# Design review: a nanobody against a Copia-like domain protein

The target is a retrotransposon Copia-like N-terminal domain-containing protein from the NPAAA clade.

Target sequence: MTRNANAGAIAPPAPPPQDPSQIPENIYYVHPFDGPSSVSVSPVLTHSNYHDWARSMRRALGAKNKFDFVDGTIPVPIPFDPSYKAWSRCNMLVHSWIMNSVKESIAQSIIYLYYSF

Starting nanobody, numbered sequentially along the chain: QVQLQESGGGSVQAGGSLRLSCVASGSINIRFPADWYRQAPGKQRELVAGIMGEVFRWYGDFVKGRFTISRDNAKNTVYLQMDSLKPEDTAVYYCAALDPGEADGDYDYWGHGTQVTVSS

Modelled complex:
């Protein structure tokens, strides 16, 4: 009778997450079906509908748990921080979702402060 | 009871600067969308600038580059810095905010306005 591999394998370490955005409860979680084109609000932002548009946009971002990227409650990591890539993906998604929701002719009137390109 | 109060208006010569403040009281949390509108006599209200959170700002075509919207969350205040003022900027300036409500809904709130007069 041998006591071999089972005793040695009783407590293997759990693999660490490779990407925080893959952990559903993490602030950087991105649903697998979400991408740059997955959210827009209608009607798009014009010079005459900001309050209605902003209400819809806030709710859309809130439903994705992403309004915190807009309202400043999530700090911007430094580039060497392990979370920087995950943060950057979320920031690019939020930026894209907002820009999907504005009339093209006014897009140059918009300033998004965390845009690096 | 919820209120927005504007201040910082006044008279200035063309080329001058003013800084408007909009202080929110009650349950309004200006982390949500806020904006500045203006209305000159006989004209429709028009957007000057909007702010949503820390990252999103946009400006009416006529004021881009001369005005800057900003916020101070600790003071629950939204600002409008107005530089290079022109007589065409003469108007009553209103602060507005979208308040998600304490209980069940979103509310639009408007301040009483502050007069800006720019003389040539």
């Amino acid at each position: 009778m041998t006591r071999n591999a089972n005793a040695g394998a009783i407590a293997p370490p759990a693999p660490p997450p490779q990407d925080p955005s893959q952990i559903p409860e993490n602030i950087y979680y991105v649903h697998p079906f979400d991408g740059p084109s997955s959210v827009s609000v209608s009607p798009v932002l014009t010079h005459s509908n900001y309050h209605d548009w902003a209400r819809s946009m806030r709710r859309a971002l809130g439903a994705k748990n992403k309004f915190d990227f807009v309202d400043g409650t999530i700090p911007v990591p430094i580039p060497f921080d392990p979370s920087y890539k995950a943060w950057s993906r979320c920031n690019m998604l939020v930026h894209s979702w907002i820009m999907n929701s504005v009339k093209e002719s006014i897009a140059q009137s918009i300033i998004y402060l965390y845009y690096s390109f | 009871q919820v209120q927005l109060q504007e201040s910082g208006g006044g008279s200035v010569q063309a080329g001058g600067s003013l800084r408007l403040s909009c202080v929110a009281s009650g349950s309004i949390n200006i982390r949500f969308p806020a904006d500045w509108y203006r209305q000159a006599p006989g004209k429709q209200r028009e957007l000057v600038a909007g702010i949503m959170g820390e990252v999103f700002r946009w400006y009416g075509d006529f004021v881009k580059g001369r005005f800057t919207i900003s916020r101070d969350n600790a003071k629950n205040t939204v600002y409008l810095q107005m530089d290079s003022l022109k007589p065409e900027d003469t108007a009553v300036y209103y602060c507005a905010a979208l308040d998600p409500g304490e209980a069940d809904g979103d509310y639009d709130y408007w301040g009483h306005g502050t007069q800006v007069t720019v003389s040539s």

Every structure and outcome here comes from computational prediction, and none has been measured in an experiment.

## Round 1

The binder changes F to A at position 32 in CDR1, and E to G at position 54 and V to R at position 55 in CDR2. The modelled interaction gets stronger, and this design becomes the reference.

The new arginine keeps the valine's packing on target V70 and Y112 and adds hydrogen bonds to the backbone of target F69, L113 and Y114. Binder G54 makes backbone bonds with target V70 and D71, while A32 gives up packing on target R58 and F67. The added bonds plausibly outweigh that loss, though no change is tested alone.

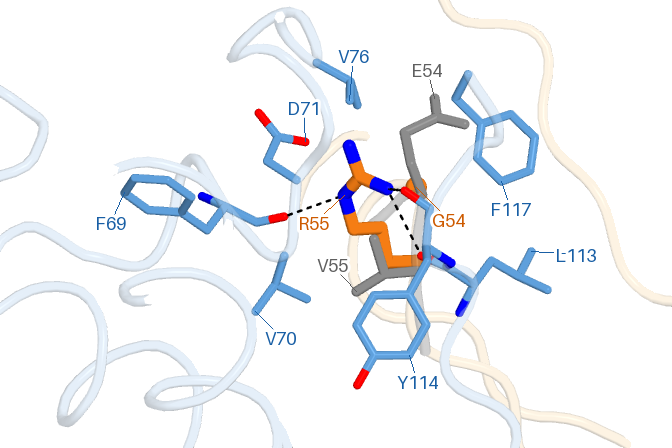
V to R at position 55 and E to G at position 54 near target F69, V70, D71 and L113, with old side chains gray, new ones orange and target residues blue. Each close-up shows one of several predicted models, with close polar atoms joined by dashes; the discussion ignores those that don't recur across predictions.

## Round 2

With R to L at position 57 in CDR2, and A to L at position 96 and L to S at position 98 in CDR3, the modelled interaction is about the same. The reference stays.

Binder L57 adds packing on target L113, and L96 settles against target H51. Binder S98 trades packing on target H51, A54 and R55 for a hydrogen bond to H51. Gains and losses may cancel.

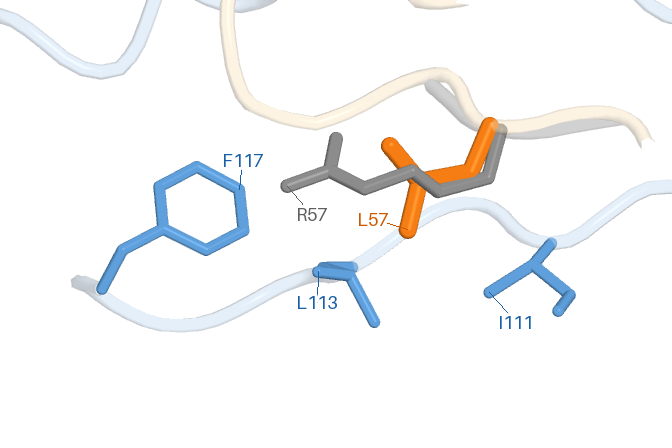
R to L at position 57, with target I111, L113 and F117.

## Round 3

A single CDR3 change, D to G at position 108, weakens the modelled interaction and is dropped.

The aspartate hydrogen-bonds to target H51 and forms a salt bridge with target R55. Glycine has no side chain to do either, which suggests that an acid suits this basic patch.

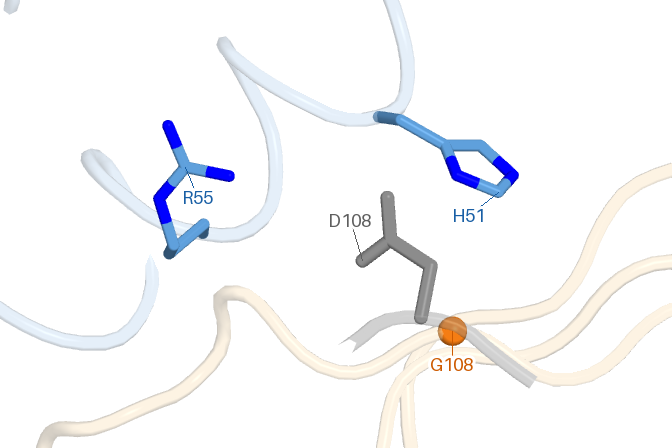
D to G at position 108, with target H51 and R55.

## Round 4

This round combines D to Y at position 35 in CDR1 with G to W at position 53 and R to L at position 55. The modelled interaction is far weaker than the reference's.

No reliable binding arrangement emerges. Leucine cannot make the arginine's side-chain hydrogen bonds, and tryptophan may crowd target F67, V70 and D71, which the glycine only grazes. Tyrosine also replaces an acid beside target H51.

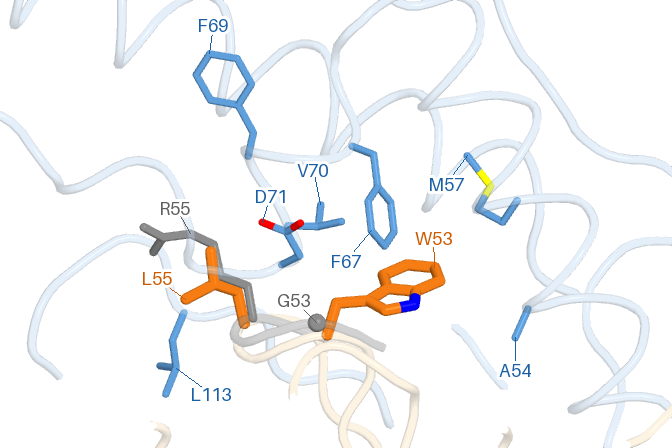
R to L at position 55 and G to W at position 53, with target F67, F69, V70 and D71.

## Round 5

The changes are M to F at position 52, G to N at position 53 and G to Y at position 54, all in CDR2, plus D to T at position 108. Together they make the modelled interaction much weaker.

Binder F52 reaches target L61 and I98, but Y54 loses the glycine's backbone bonds and binder R55 lets go of target F69 and V70. Binder T108 cannot keep the salt bridge to target R55. Replacing both glycines may distort the loop.

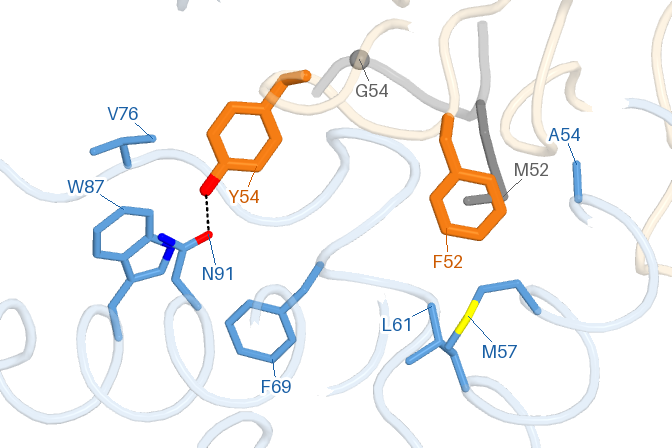
M to F at position 52 and G to Y at position 54, with target A54, M57, L61 and F69.

## Round 6

Changing W to L at position 58 in CDR2 strengthens the modelled interaction, giving a new reference.

Leucine keeps the packing on target L45, Y50 and S109, but loses target T46, H47, I106 and I110 and a hydrogen bond to S109. Nearby, binder Y59 gains a backbone bond to target H47, and binder F56 swaps target Y50 for Y112. The smaller side chain may let its neighbors seat better.

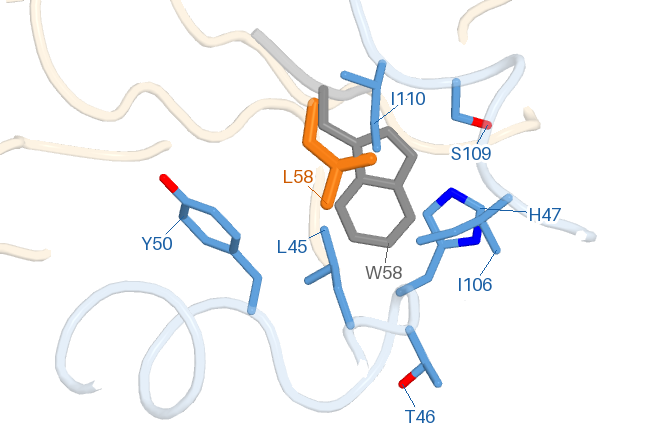
W to L at position 58, with target L45, H47, Y50 and S109.

## Round 7

After G to Y at position 53, L to P at position 58 and L to S at position 98, the modelled interaction weakens sharply. None is kept.

The complex is too uncertain to read. Proline could disrupt the binder backbone between positions 57 and 59, which pair with target I111 and S109, and tyrosine may be too bulky for position 53.

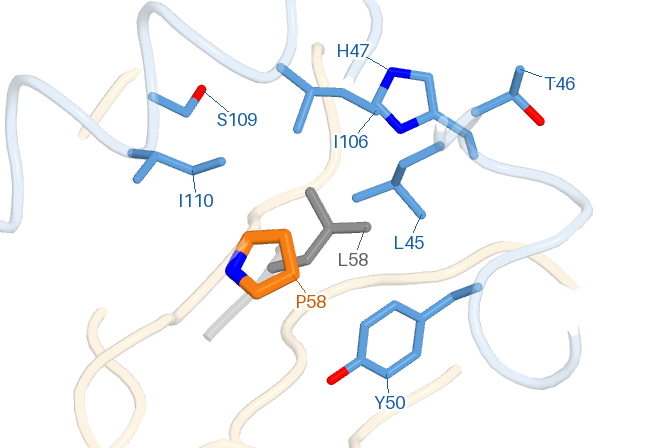
L to P at position 58, with target L45, Y50, S109 and I110.

## Round 8

Here the binder takes R to Q at position 31 in CDR1, R to H at position 55, A to Y at position 96 and D to S at position 108. The modelled interaction falls far below the reference.

Binder H55 keeps its main-chain bonds but lacks the arginine's side-chain bonds to target F69, N91, Y112 and L113. Salt bridges from binder positions 31 and 108 to target D71 and R55 also vanish. Binder Y96 packs on target H51, apparently too little compensation.

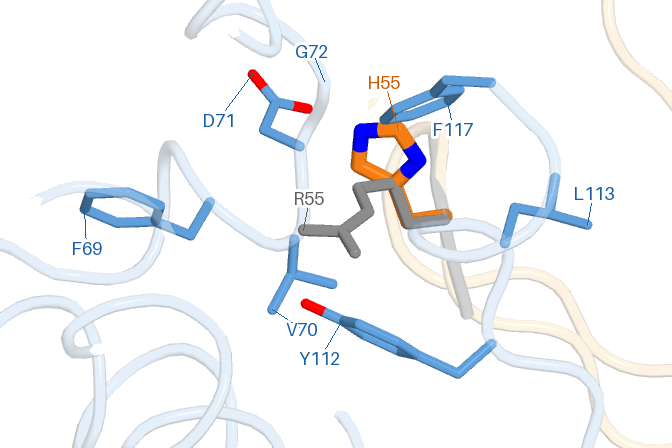
R to H at position 55, with target F69, V70, Y112 and L113.

## Round 9

Combining D to E at position 35, R to D at position 57 and Y to F at position 107 in CDR3 leaves a much weaker modelled interaction, so the reference stands.

The changed residues' own contacts do not explain this: binder E35 gains a hydrogen bond to target H51, D57 keeps its backbone bond to target I111, and F107 only brushes target R55. Elsewhere, binder G54 loses its backbone bonds and binder R71 its salt bridge to target D71, suggesting a shifted fit.

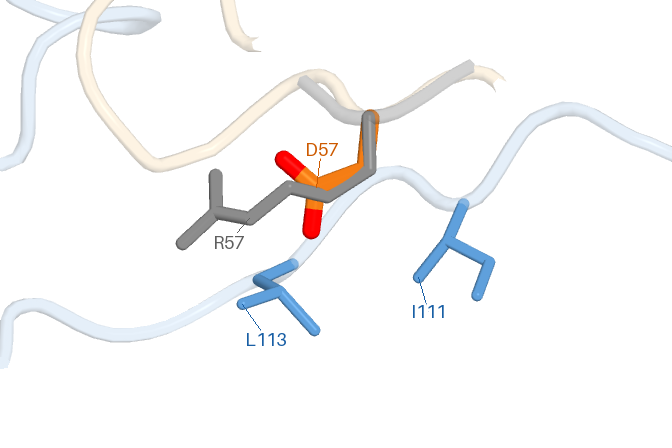
R to D at position 57, with target I111 and L113.

## Round 10

The binder changes P to D at position 33, F to H at position 56, Y to G at position 59 and L to Y at position 98. Again the modelled interaction is far weaker.

The nanobody cannot be placed with confidence. In the reference, binder F56 lies among target W53, I98, I110 and Y112, a hydrophobic site likely to disfavor histidine. Glycine at 59 also removes a side chain that rests on target I111.

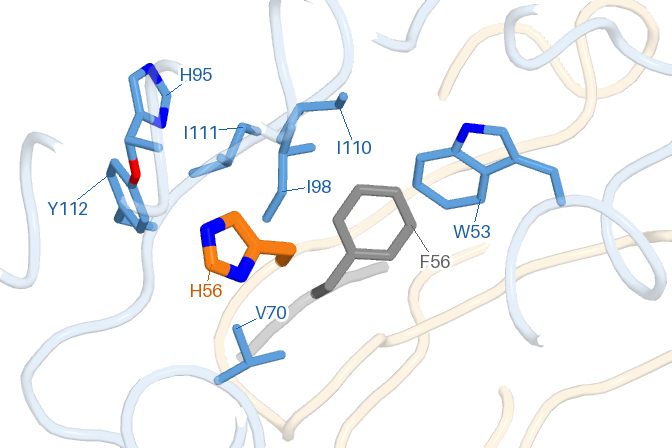
F to H at position 56, with target W53, I98, I110 and Y112.

## Round 11

This round brings A to I at position 32, P to L at position 33, M to F at position 52 and R to L at position 57. The modelled interaction grows stronger, and all four enter the reference.

Binder I32 packs on target R58 and F67, and L33 on target Y50, H51 and A54. Binder F52 extends the methionine's contacts to target Y50, R58, L61 and V70, while L57 covers target I111, L113 and F117. Broader hydrophobic packing is the likely shared benefit. Unlike in round 5, F52 here has both neighboring glycines intact.

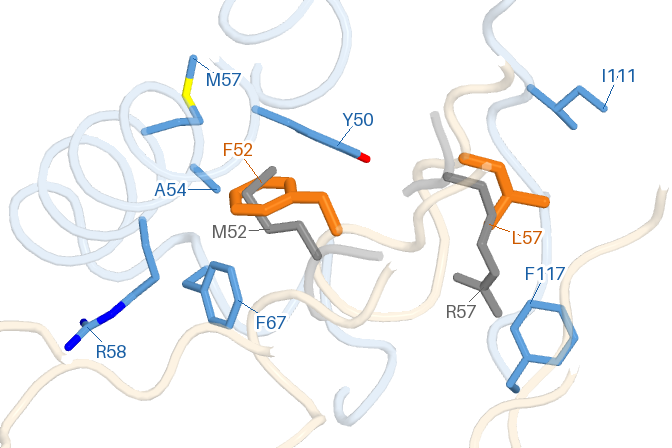
M to F at position 52 and R to L at position 57, with target Y50, M57, F67, I111 and F117.

## Round 12

With D to S at position 35, L to D at position 57 and P to K at position 100 in CDR3, the modelled interaction gets weaker. The reference is unchanged.

Binder D57 loses the leucine's packing and its backbone bond to target I111, probably because a charge suits that nonpolar surface poorly. Binder S35 still hydrogen-bonds to target H51, and K100 finds no lasting partner.

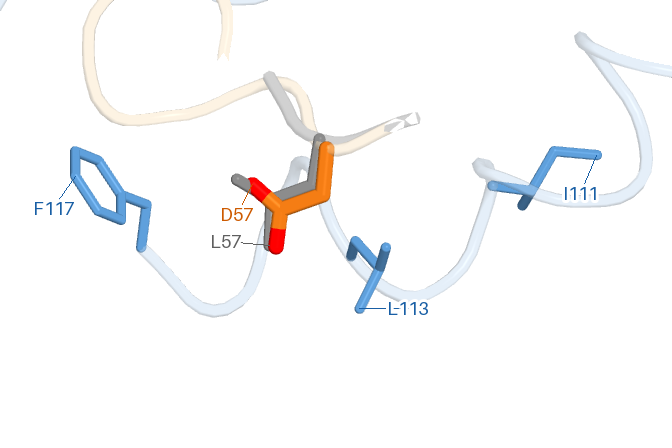
L to D at position 57, with target I111, L113 and F117.

## Round 13

A large drop in the modelled interaction follows D to G at position 35, F to H at position 52 and Y to R at position 59.

There is no dependable structure to inspect. The changes put a polar ring in the pocket around target W53, M57 and F67, remove the side chain that bonds to target H51, and bring a charge toward target I111. Any could contribute.

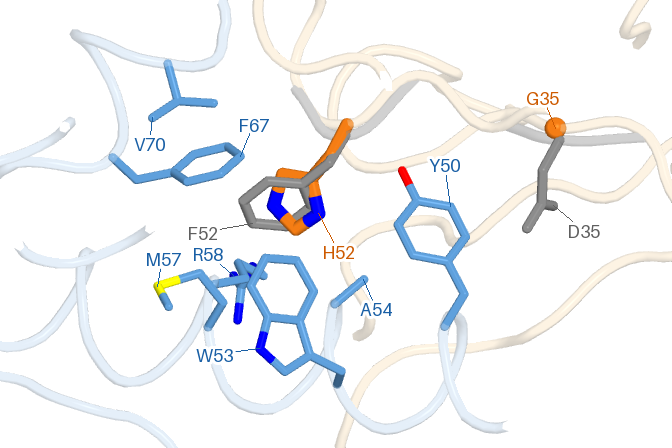
F to H at position 52 and D to G at position 35, with target Y50, W53, M57 and F67.

## Round 14

The changes are G to T at position 50, F to Y at position 52, A to D at position 96 and D to E at position 106. The modelled interaction becomes far weaker, and they are discarded.

Binder Y52 hydrogen-bonds to the backbone of target A54 and R58 but loses Y50 and L61, while binder G54 and R55 lose their backbone bonds to target V70. The hydroxyl may displace the loop, as might T50, which holds no contact. New polar links from binder D96 to target H51 and E106 to target R58 do not make up the difference.

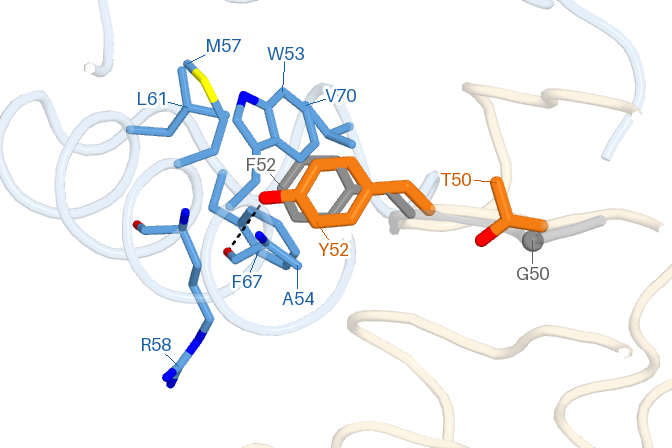
F to Y at position 52 and G to T at position 50, with target A54, R58, L61 and V70.

## Round 15

On its own, F to Y at position 56 makes the modelled interaction weaker than the reference's.

The tyrosine hydrogen-bonds to target H95 and touches V70, but leaves target L45, Y50, W53 and I110. Satisfying the hydroxyl seems to pull the ring out of its hydrophobic seat.

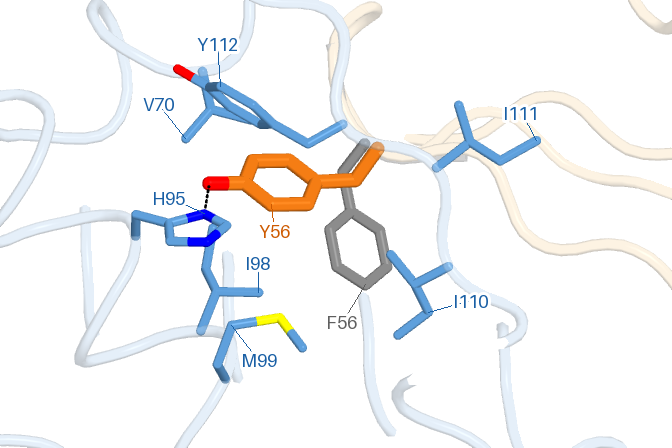
F to Y at position 56, with target V70, H95, I98 and I110.

## Round 16

The modelled interaction also weakens with F to L at position 52 alone, and the phenylalanine stays.

Leucine still packs on target A54, M57 and F67, but no longer on Y50, W53, R58, L61 or V70. Hydrophobicity alone appears insufficient, with the broad ring filling this pocket better.

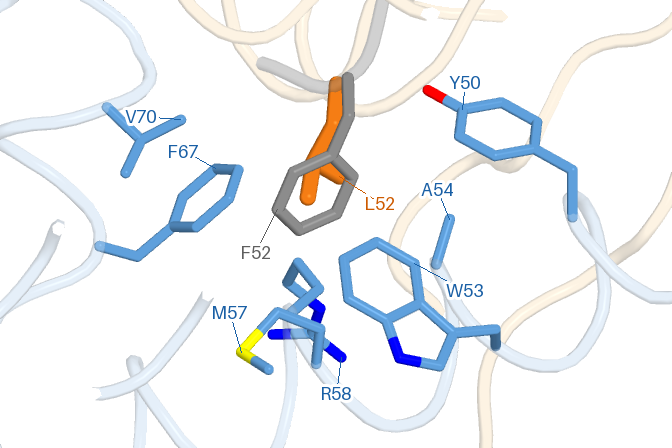
F to L at position 52, with target Y50, W53, M57, F67 and V70.

## Round 17

Next come F to I at position 52, G to I at position 53 and D to V at position 106, which greatly weaken the modelled interaction.

Binder I53 takes over target M57 and F67, while I52 moves toward target L45 and binder G54 loses its bond to target V70. The loop seems to slip out of register. Binder V106 also forfeits the salt bridge to target R59.

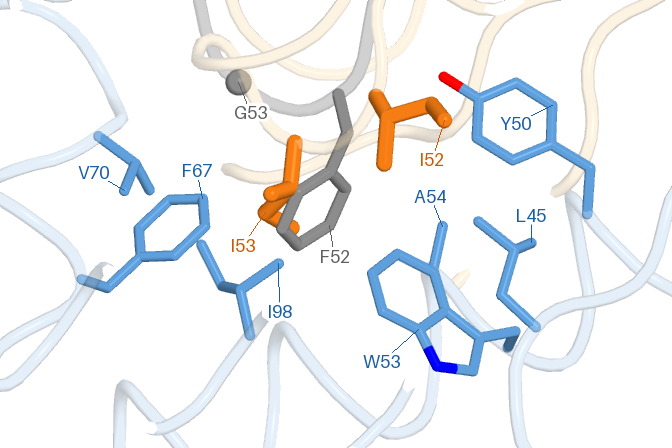
F to I at position 52 and G to I at position 53, with target L45, W53, F67 and I98.

## Round 18

The binder takes R to L at position 31, F to R at position 52, G to L at position 53 and R to G at position 55. The result is a far weaker modelled interaction, and the reference remains.

No credible complex is predicted. Arginine at 52 would put a charge in a mostly hydrophobic pocket beside target R58, and glycine at 55 removes the side-chain bonds to the target backbone. Leucine at 53 may add crowding.

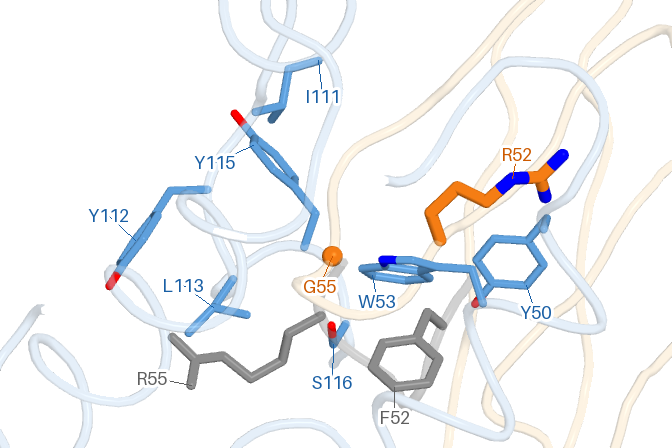
R to G at position 55 and F to R at position 52, with target Y50, W53, Y112 and L113.

## The resulting design

The best design is the reference from round 11, which also carries changes from rounds 1 and 6. Its modelled interaction is far stronger than the starting nanobody's, and its interface is predicted with confidence.

Final sequence: QVQLQESGGGSVQAGGSLRLSCVASGSINIRILADWYRQAPGKQRELVAGIFGGRFLLYGDFVKGRFTISRDNAKNTVYLQMDSLKPEDTAVYYCAALDPGEADGDYDYWGHGTQVTVSS

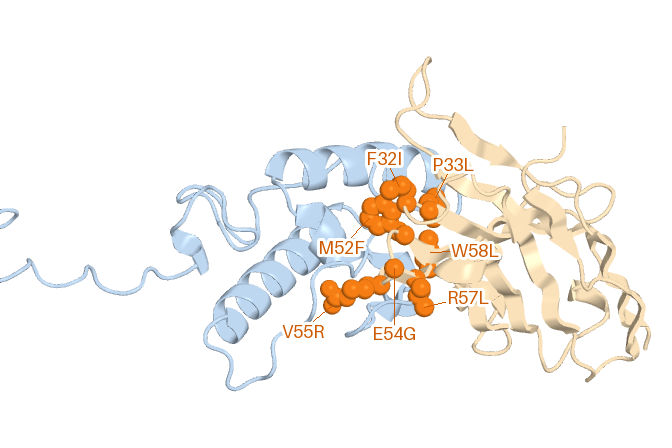
The final complex, with the target pale blue, the binder pale orange and side chains that differ from the start as orange spheres.

## What the predictions favor

CDR2 carries most of the interface. The predictions favor phenylalanine at binder position 52, against target W53, M57 and F67, and at 56, against target W53, I98 and I110. They prefer leucine to tryptophan at 58 and an aspartate to glycine at 108, facing target H51 and R55. Single changes support each of these.

Evidence from combined changes favors glycines at binder positions 53 and 54, arginine at 55 to bond with the target backbone, and hydrophobic side chains at 32, 33 and 57. The best design also retains binder D35 beside target H51, D106 beside target R59, and the backbone pairing of positions 57 and 59 with target I111 and S109.

The predictions argue against polar groups at binder positions 52 and 56, a smaller side chain at 52, an acid at 57, and removing the charge at 55 or 108. Every design that replaces binder G53 has a far weaker modelled interaction, although that change is never tested alone.